Designing a minibinder against a fumarylacetoacetase-like protein

How can a small helical protein grip a surface made largely of loops, where nonpolar side chains lie among exposed backbone groups and charged residues? Covering the greasy parts pays only if the polar groups buried alongside them find partners. The target here is a fumarylacetoacetase-like C-terminal domain-containing protein from Alphaproteobacteria, and the binder has 70 residues. All structures and binding effects below come from computation, not measurement.

Target sequence: MTPFDPFADALIAAHRSGMRSAPDGAVPTTVAEAYYVQSRVIAALGHVAGFKVGLKPGEAAIMAPIRAQHALPSGATVALGDRMGIELEVGWKIIAPLPAPGSDDFDAALERCVQPVPVIELVDTRLSGPLAEDAIAKLADFQINYGLIVGPPLTDWDGRDFGTVTGRMQAGESLFLDGPTEVPGGSALATLKALIAAIGDHCGGLRVGQFVITGSLHPLSYVDAAGEVTGHIDGLGAVSFTLS

Starting binder: MLTPEEREYLEDWVDMQVEALEDNGDGETRRGAQIMLDVLQKLLEEEKDPDNRQFLQDLMQRIRSALENR

Backbone model:
């Protein structure tokens, strides 16, 4: 039992109830403590659909699990709540067992083990009050991932990376992306590799069938009105869902 | 009309949803499975090809059966 177990319990309760929490006990203050909390919450809540990864040049990668219960196919209808954060991203579907980190054939083997996929990340905090803005508390709270909408993978992918892409992201009349943009960190493959190198058995590790998402193509955007949300990434595909 | 690639994509999702229901049939897992049924139903309403319609109906039955076995 650690001093952060009550914080993890509060997050578990918030996930189950849909009501944000303002825990007032011990709060994680390091990345390692945040990852402990992620592990505790996942152990209680179950299956992992994959992970989000944050990688910026010169910084250590961060990671957070995506709950399988909140990963949905393109075309799904999702409850709006008071608002929903939306982010269009390049993702990777794991289609075969990954090569071991550091193996001699790693890059070539990896190309046979993943397919790129267009995704919309759903963003919402489980925290209320000032703690909801704290970087380590947010990391402990799955880096504020609520869920994921997954479009069809690009099954005829030729091994190319994604760096600069052209995309469109729209909710109703609001247009959040229309044109060229750079994937965070400049390389979706590099971001995937950083996760593979870092994750170990964290939250069960990476498994066949899971998704890895590599960061938003536009600033985090919150919508508070019902309607369709549509995303498209040139050379990759489309993904959409409905808020109701 | 559904392509072979779209059929594989939908089948992978149904596989995942059925596995989740068999492991843990909590309310959130059941809600996700119901959302998948709604997606499949919308696709079925638009689909005219008899083989694709049967495919969609078979996927929906797999989810319904998993929901009933809780």

Every replacement is made in the binder, and each mutant is built on and compared with the current lead, initially the starting design.

Q: Binder Phe55, in helix 3, has no consistent contact with the target. Is F55V a neutral change for predicted binding?

A: Yes, neutral. Val55 also stays clear of the target, which probably explains the indifference. The lead is unchanged.

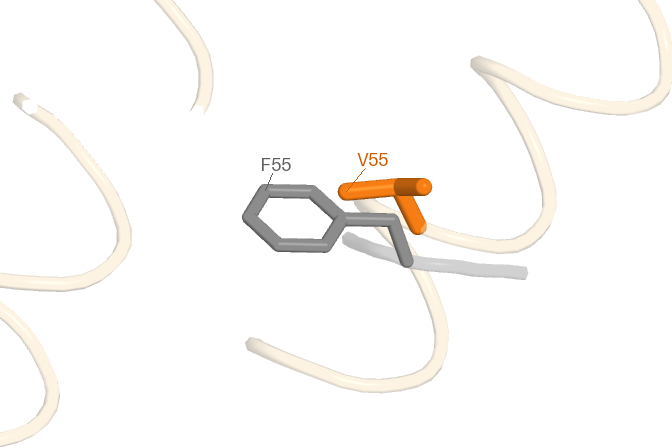
F55V, with no target residue near enough to draw; close-ups show the old side chain in gray, the new in orange and target residues in blue. These views use one predicted model apiece and draw its polar contacts as dashes; the description keeps to bonds found in a majority of the models.

Q: Binder Gly32, in helix 2, grazes target Gln69 and Leu72. What is the predicted binding consequence of G32S?

A: Enhanced binding. Ser32 lightly touches the same residues and target Ala71. These slight contacts hardly explain the gain, but serine may steady the helix better than glycine while offering a hydroxyl to the nearby loop. G32S joins the current lead.

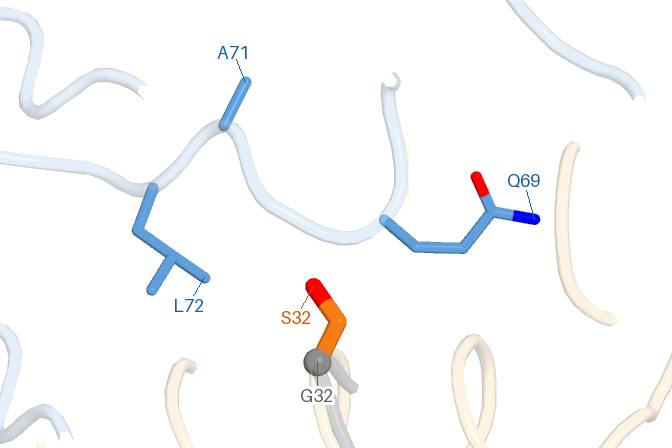
G32S beside target Gln69, Ala71 and Leu72.

Q: Binder Glu28, in helix 2, forms a salt bridge with target Arg67, hydrogen-bonds to His70 and rests against Gln69. Judge E28Y: does predicted binding drop?

A: Yes, steeply. Tyr28 hydrogen-bonds to the backbone of target His15 and lies against His15, Arg16, Gln69 and His70, but the salt bridge is gone. Despite its new contacts, a bulky ring may suit this polar corner poorly. The mutant is discarded.

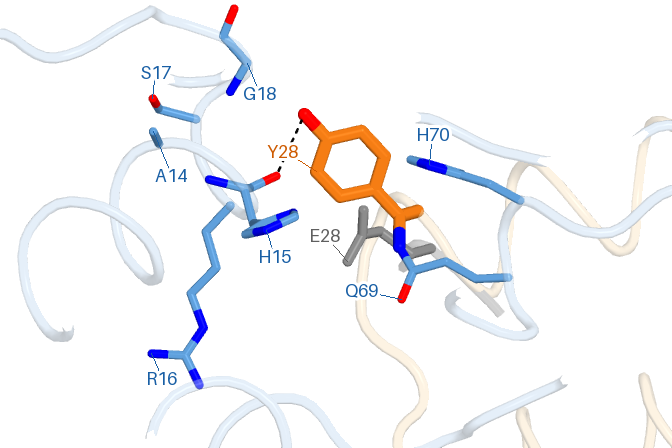
E28Y among target His15, Arg16, Gln69 and His70.

Q: Binder Met16, in helix 1, brushes target Gly209, while Lys42, in helix 2, hydrogen-bonds to target Thr77 and the Gly75 backbone. True or false: M16A/K42F and the current lead are predicted to bind about equally.

A: False; the mutant fares far worse, with no reliable placement on the target. Alanine shrinks one side chain, and phenylalanine puts a large greasy ring in a polar spot. Neither can be blamed separately, and both are dropped.

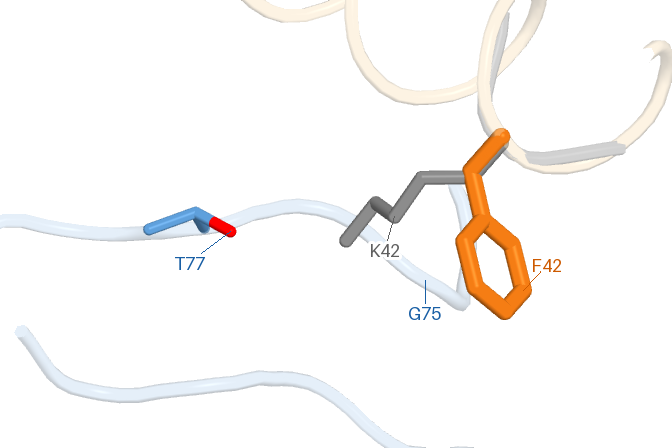
K42F, overlaid on the lead's pose, near target Gly75 and Thr77.

Q: Binder Glu5, early in helix 1, just reaches target Thr155. Is E5L neutral for predicted binding?

A: No, it is detrimental. Leu5 sits more snugly against Thr155, while binder Asp23 loses a hydrogen bond to target His47. The contacts give no clear cause, though this edge position may favor a water-friendly side chain. Glu5 stays.

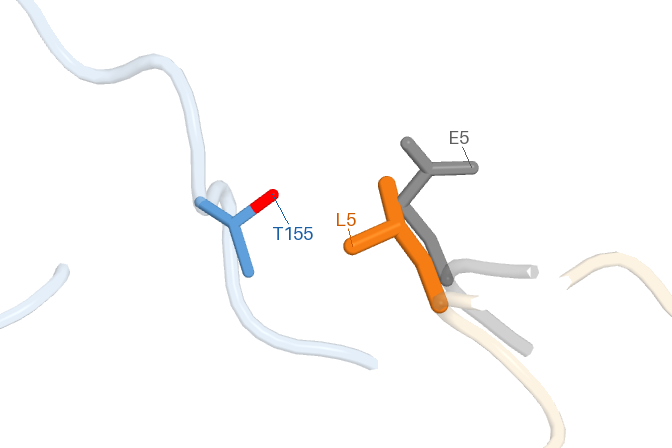
E5L next to target Thr155.

Q: Binder Glu28 still meets target Arg67, Gln69 and His70. Summarise the predicted binding consequence of E28K.

A: Greatly reduced binding, with no dependable model of the complex. Lysine brings a positive charge toward target Arg67 and nearby Arg16, so repulsion is a likely cause. The lead keeps Glu28.

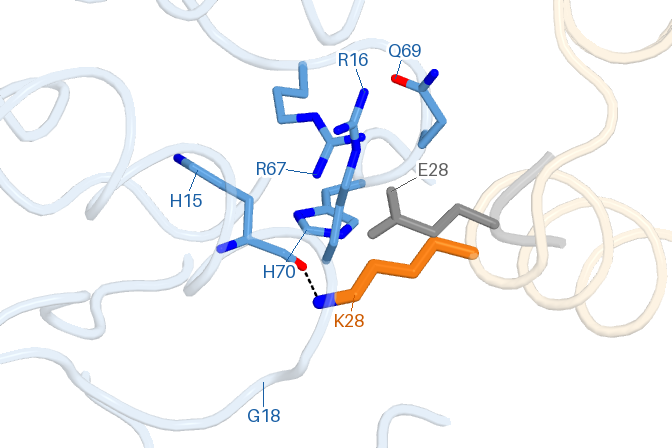
E28K with target Arg16, Arg67, Gln69 and His70.

Q: Binder Trp13, in helix 1, covers target Ala71, Leu72, Pro73, Val150 and Phe211. Does predicted binding drop with W13F?

A: No, it holds steady. Phe13 covers the same residues, suggesting that this nonpolar patch is content with either aromatic ring. With no clear gain, Trp13 remains.

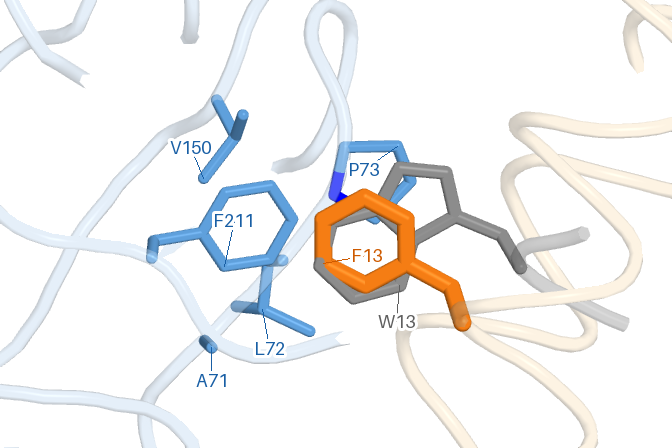
W13F against target Ala71, Leu72, Pro73, Val150 and Phe211.

Q: Binder Met16 skims target Gly209, and Asp26, in the loop between helices 1 and 2, skims target Gln69. True or false: M16I/D26P is predicted to bind about as well as the current lead.

A: False; it is predicted to bind far worse. Neither new residue keeps a consistent target contact. Losing such light touches explains little; proline might distort the turn that positions helix 2, but its effect is not isolated. Both replacements are left behind.

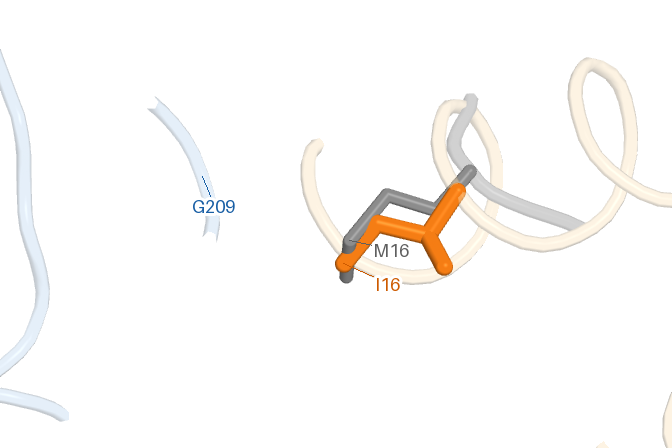
M16I near target Gly209.

Q: Binder Glu6 and Gln17, both in helix 1, lack stable target contacts. Is E6L/Q17K a neutral change for predicted binding?

A: No, it is beneficial. Leu6 settles against target Pro152, and Lys17 hydrogen-bonds to the backbone of target Ala68 and Ala71. Leucine suits a proline's nonpolar ring, and lysine's amine suits exposed carbonyls, so either or both could be responsible. Binder Thr29 and Ser32 also gain hydrogen bonds to target Gln69, while Glu28 loses its bond to His70. Both replacements join G32S in the current lead.

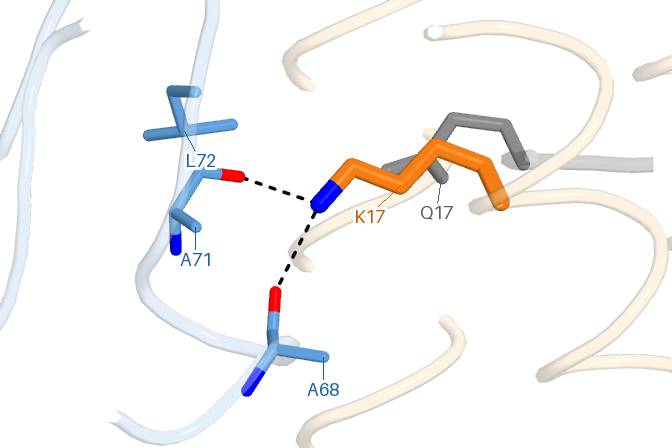
Q17K with target Ala68, Ala71 and Leu72.

Q: Binder Met16 now brushes target Gly209 and Phe211, and Val39, in helix 2, rests on target Pro73 and Ala76. What does M16N/V39L do to predicted binding?

A: It leaves binding essentially unaltered. Asn16 makes no lasting contact, Leu39 lies against target Pro73 and Gly75, and binder Ile35 loses touch with Ala76. Leucine probably preserves enough nonpolar cover. The lead stands.

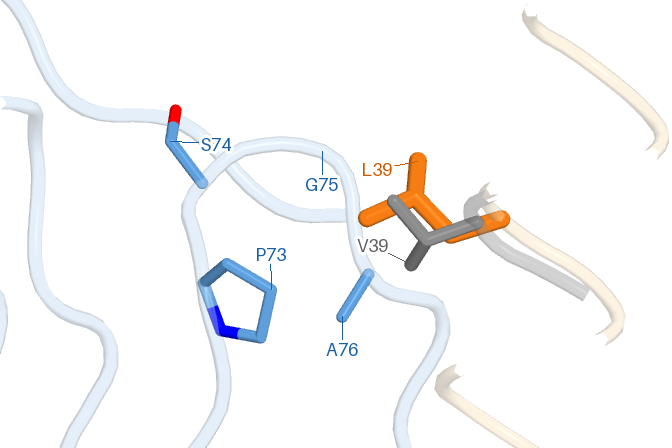
V39L beside target Pro73, Ser74, Gly75 and Ala76.

Q: Binder Val39 still sits over target Pro73 and Ala76. Judge V39D: does predicted binding drop?

A: Yes, sharply, and no trustworthy bound arrangement emerges. Aspartate would bury a charge against nonpolar residues, a likely cost that valine and leucine avoid. Val39 is retained.

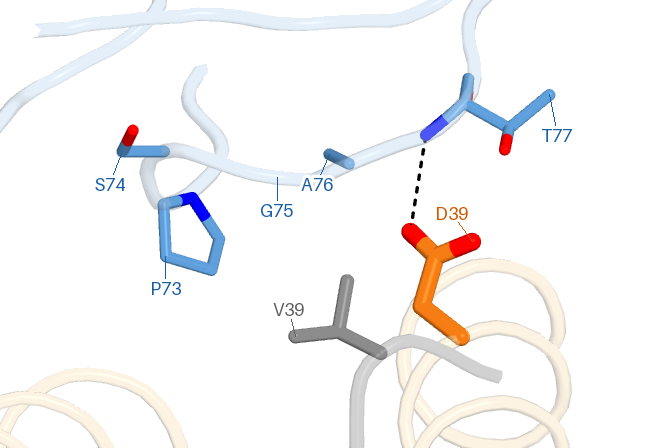
V39D near target Pro73, Gly75, Ala76 and Thr77.

Q: Binder Glu28 now pairs with target Arg67 and leans on Gln69. True or false: E28A and the current lead are predicted to bind about equally.

A: True, about equally. Ala28 keeps the Gln69 contact without the salt bridge, which thus appears dispensable in this lead. The earlier losses with tyrosine and lysine more likely reflect added bulk and positive charge. Glu28 stays.

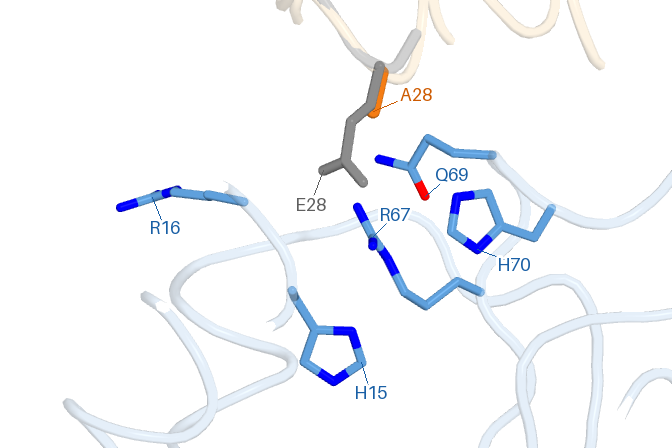
E28A with target Arg67, Gln69 and His70.

Q: Binder Lys42 hydrogen-bonds to target Thr77 and the Gly75 backbone. Is K42N neutral for predicted binding?

A: Yes, neutral, although the shorter Asn42 has no regular target contact. Water can probably replace these peripheral bonds at little cost, so their loss alone is unlikely to explain M16A/K42F. The lead does not change.

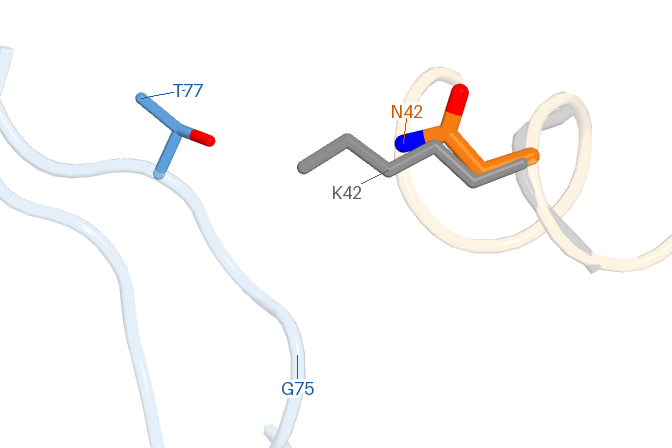
K42N near target Gly75 and Thr77.

Q: Binder Met16 lightly touches target Gly209 and Phe211, and Met36, in helix 2, lies against target Pro73. Summarise the predicted consequence of M16L/M36K.

A: Greatly reduced binding, with no credible docked structure. A lysine charge on the nonpolar patch is the likelier culprit, but neither replacement is tested alone. The mutant is set aside.

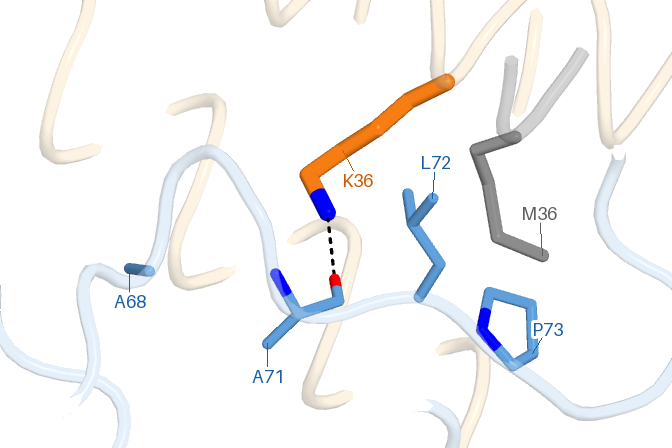
M36K with target Ala68, Ala71, Leu72 and Pro73.

Q: Binder Ile35, in helix 2, contacts target Leu72 and Ala76. Does predicted binding drop with I35L?

A: No, it holds steady. Leu35 gives up Ala76 but still meets Leu72, so similar size and greasiness seem sufficient. Ile35 is kept.

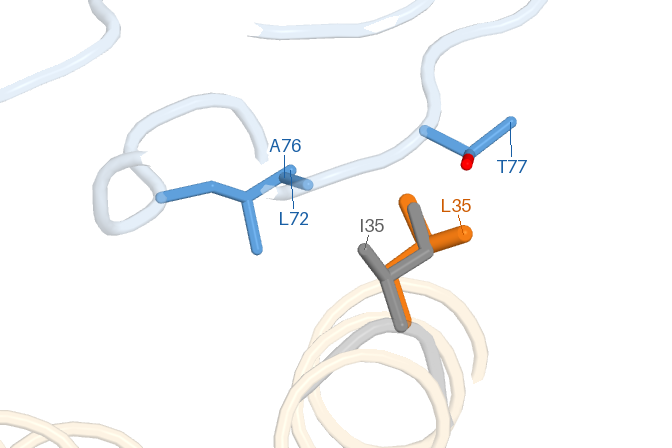
I35L beside target Leu72, Ala76 and Thr77.

Q: Binder Trp13 covers the patch around target Pro73 and Phe211, and Thr29, in helix 2, hydrogen-bonds to target Gln69. True or false: W13F/T29V is predicted to match the current lead.

A: True, roughly. Phe13 again keeps tryptophan's partners, Val29 trades the hydrogen bond for close contact with Gln69, and binder Glu28 regains its bond to target His70. The threonine hydroxyl appears optional. Neither replacement is adopted.

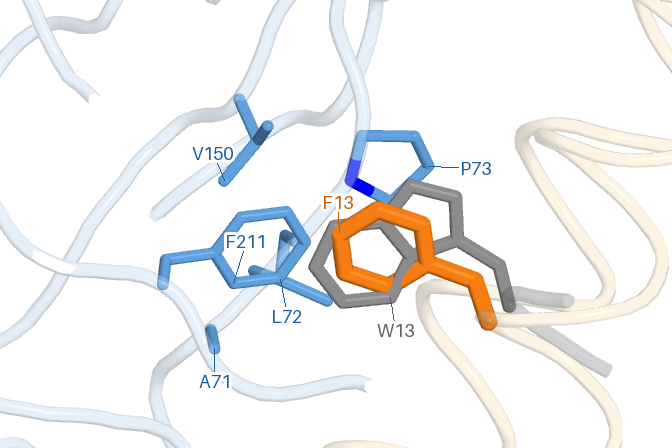
W13F among target Ala71, Leu72, Pro73, Val150 and Phe211.

Q: Binder Met16 grazes target Gly209 and Phe211. Is M16V neutral for predicted binding?

A: Yes, neutral. Val16 makes no persistent contact, while binder Tyr9 loses its packing with target Val150 and Thr29 its bond to Gln69. Methionine seems inessential, which casts suspicion on the accompanying replacements in the three poorly performing double mutants without proving them responsible. Met16 remains.

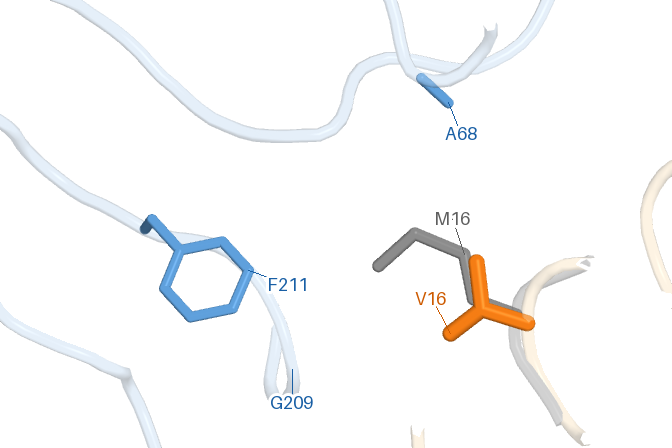
M16V near target Ala68, Gly209 and Phe211.

The best design overall is E6L/Q17K/G32S, predicted to bind far better than the starting binder, with a confidently modelled interface.

Final binder: MLTPELREYLEDWVDMKVEALEDNGDGETRRSAQIMLDVLQKLLEEEKDPDNRQFLQDLMQRIRSALENR

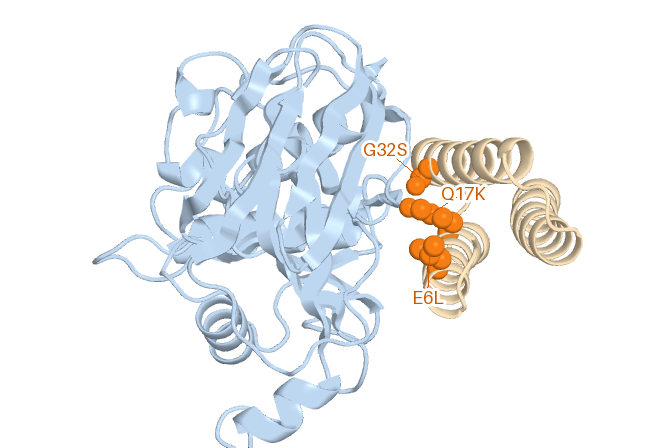
The final complex, with the target in pale blue, the binder in pale orange and side chains that differ from the start as orange spheres.

The predictions favor a binder that covers the nonpolar surface around target Leu72, Pro73, Val150 and Phe211. That means an aromatic ring at binder position 13 and nonpolar side chains at 35, 39 and probably 36. Binder Tyr9, never replaced, lies across target Pro73 and Val150 through Pro153 and hydrogen-bonds to the Ser74 and Val150 backbone. The salt bridge from binder Asp12 to target Lys93 is likewise untested.

Around this core, the predictions favor serine at binder position 32, beside target Gln69, and the pairing of Leu6 on target Pro152 with Lys17 reaching the Ala68 and Ala71 backbone. Binder positions 16, 29, 42 and 55 allow some variation, and 28 accepts glutamate or alanine. They disfavor tyrosine or lysine at 28, aspartate at 39 and leucine at 5, and, less certainly, proline at 26, lysine at 36 and phenylalanine at 42.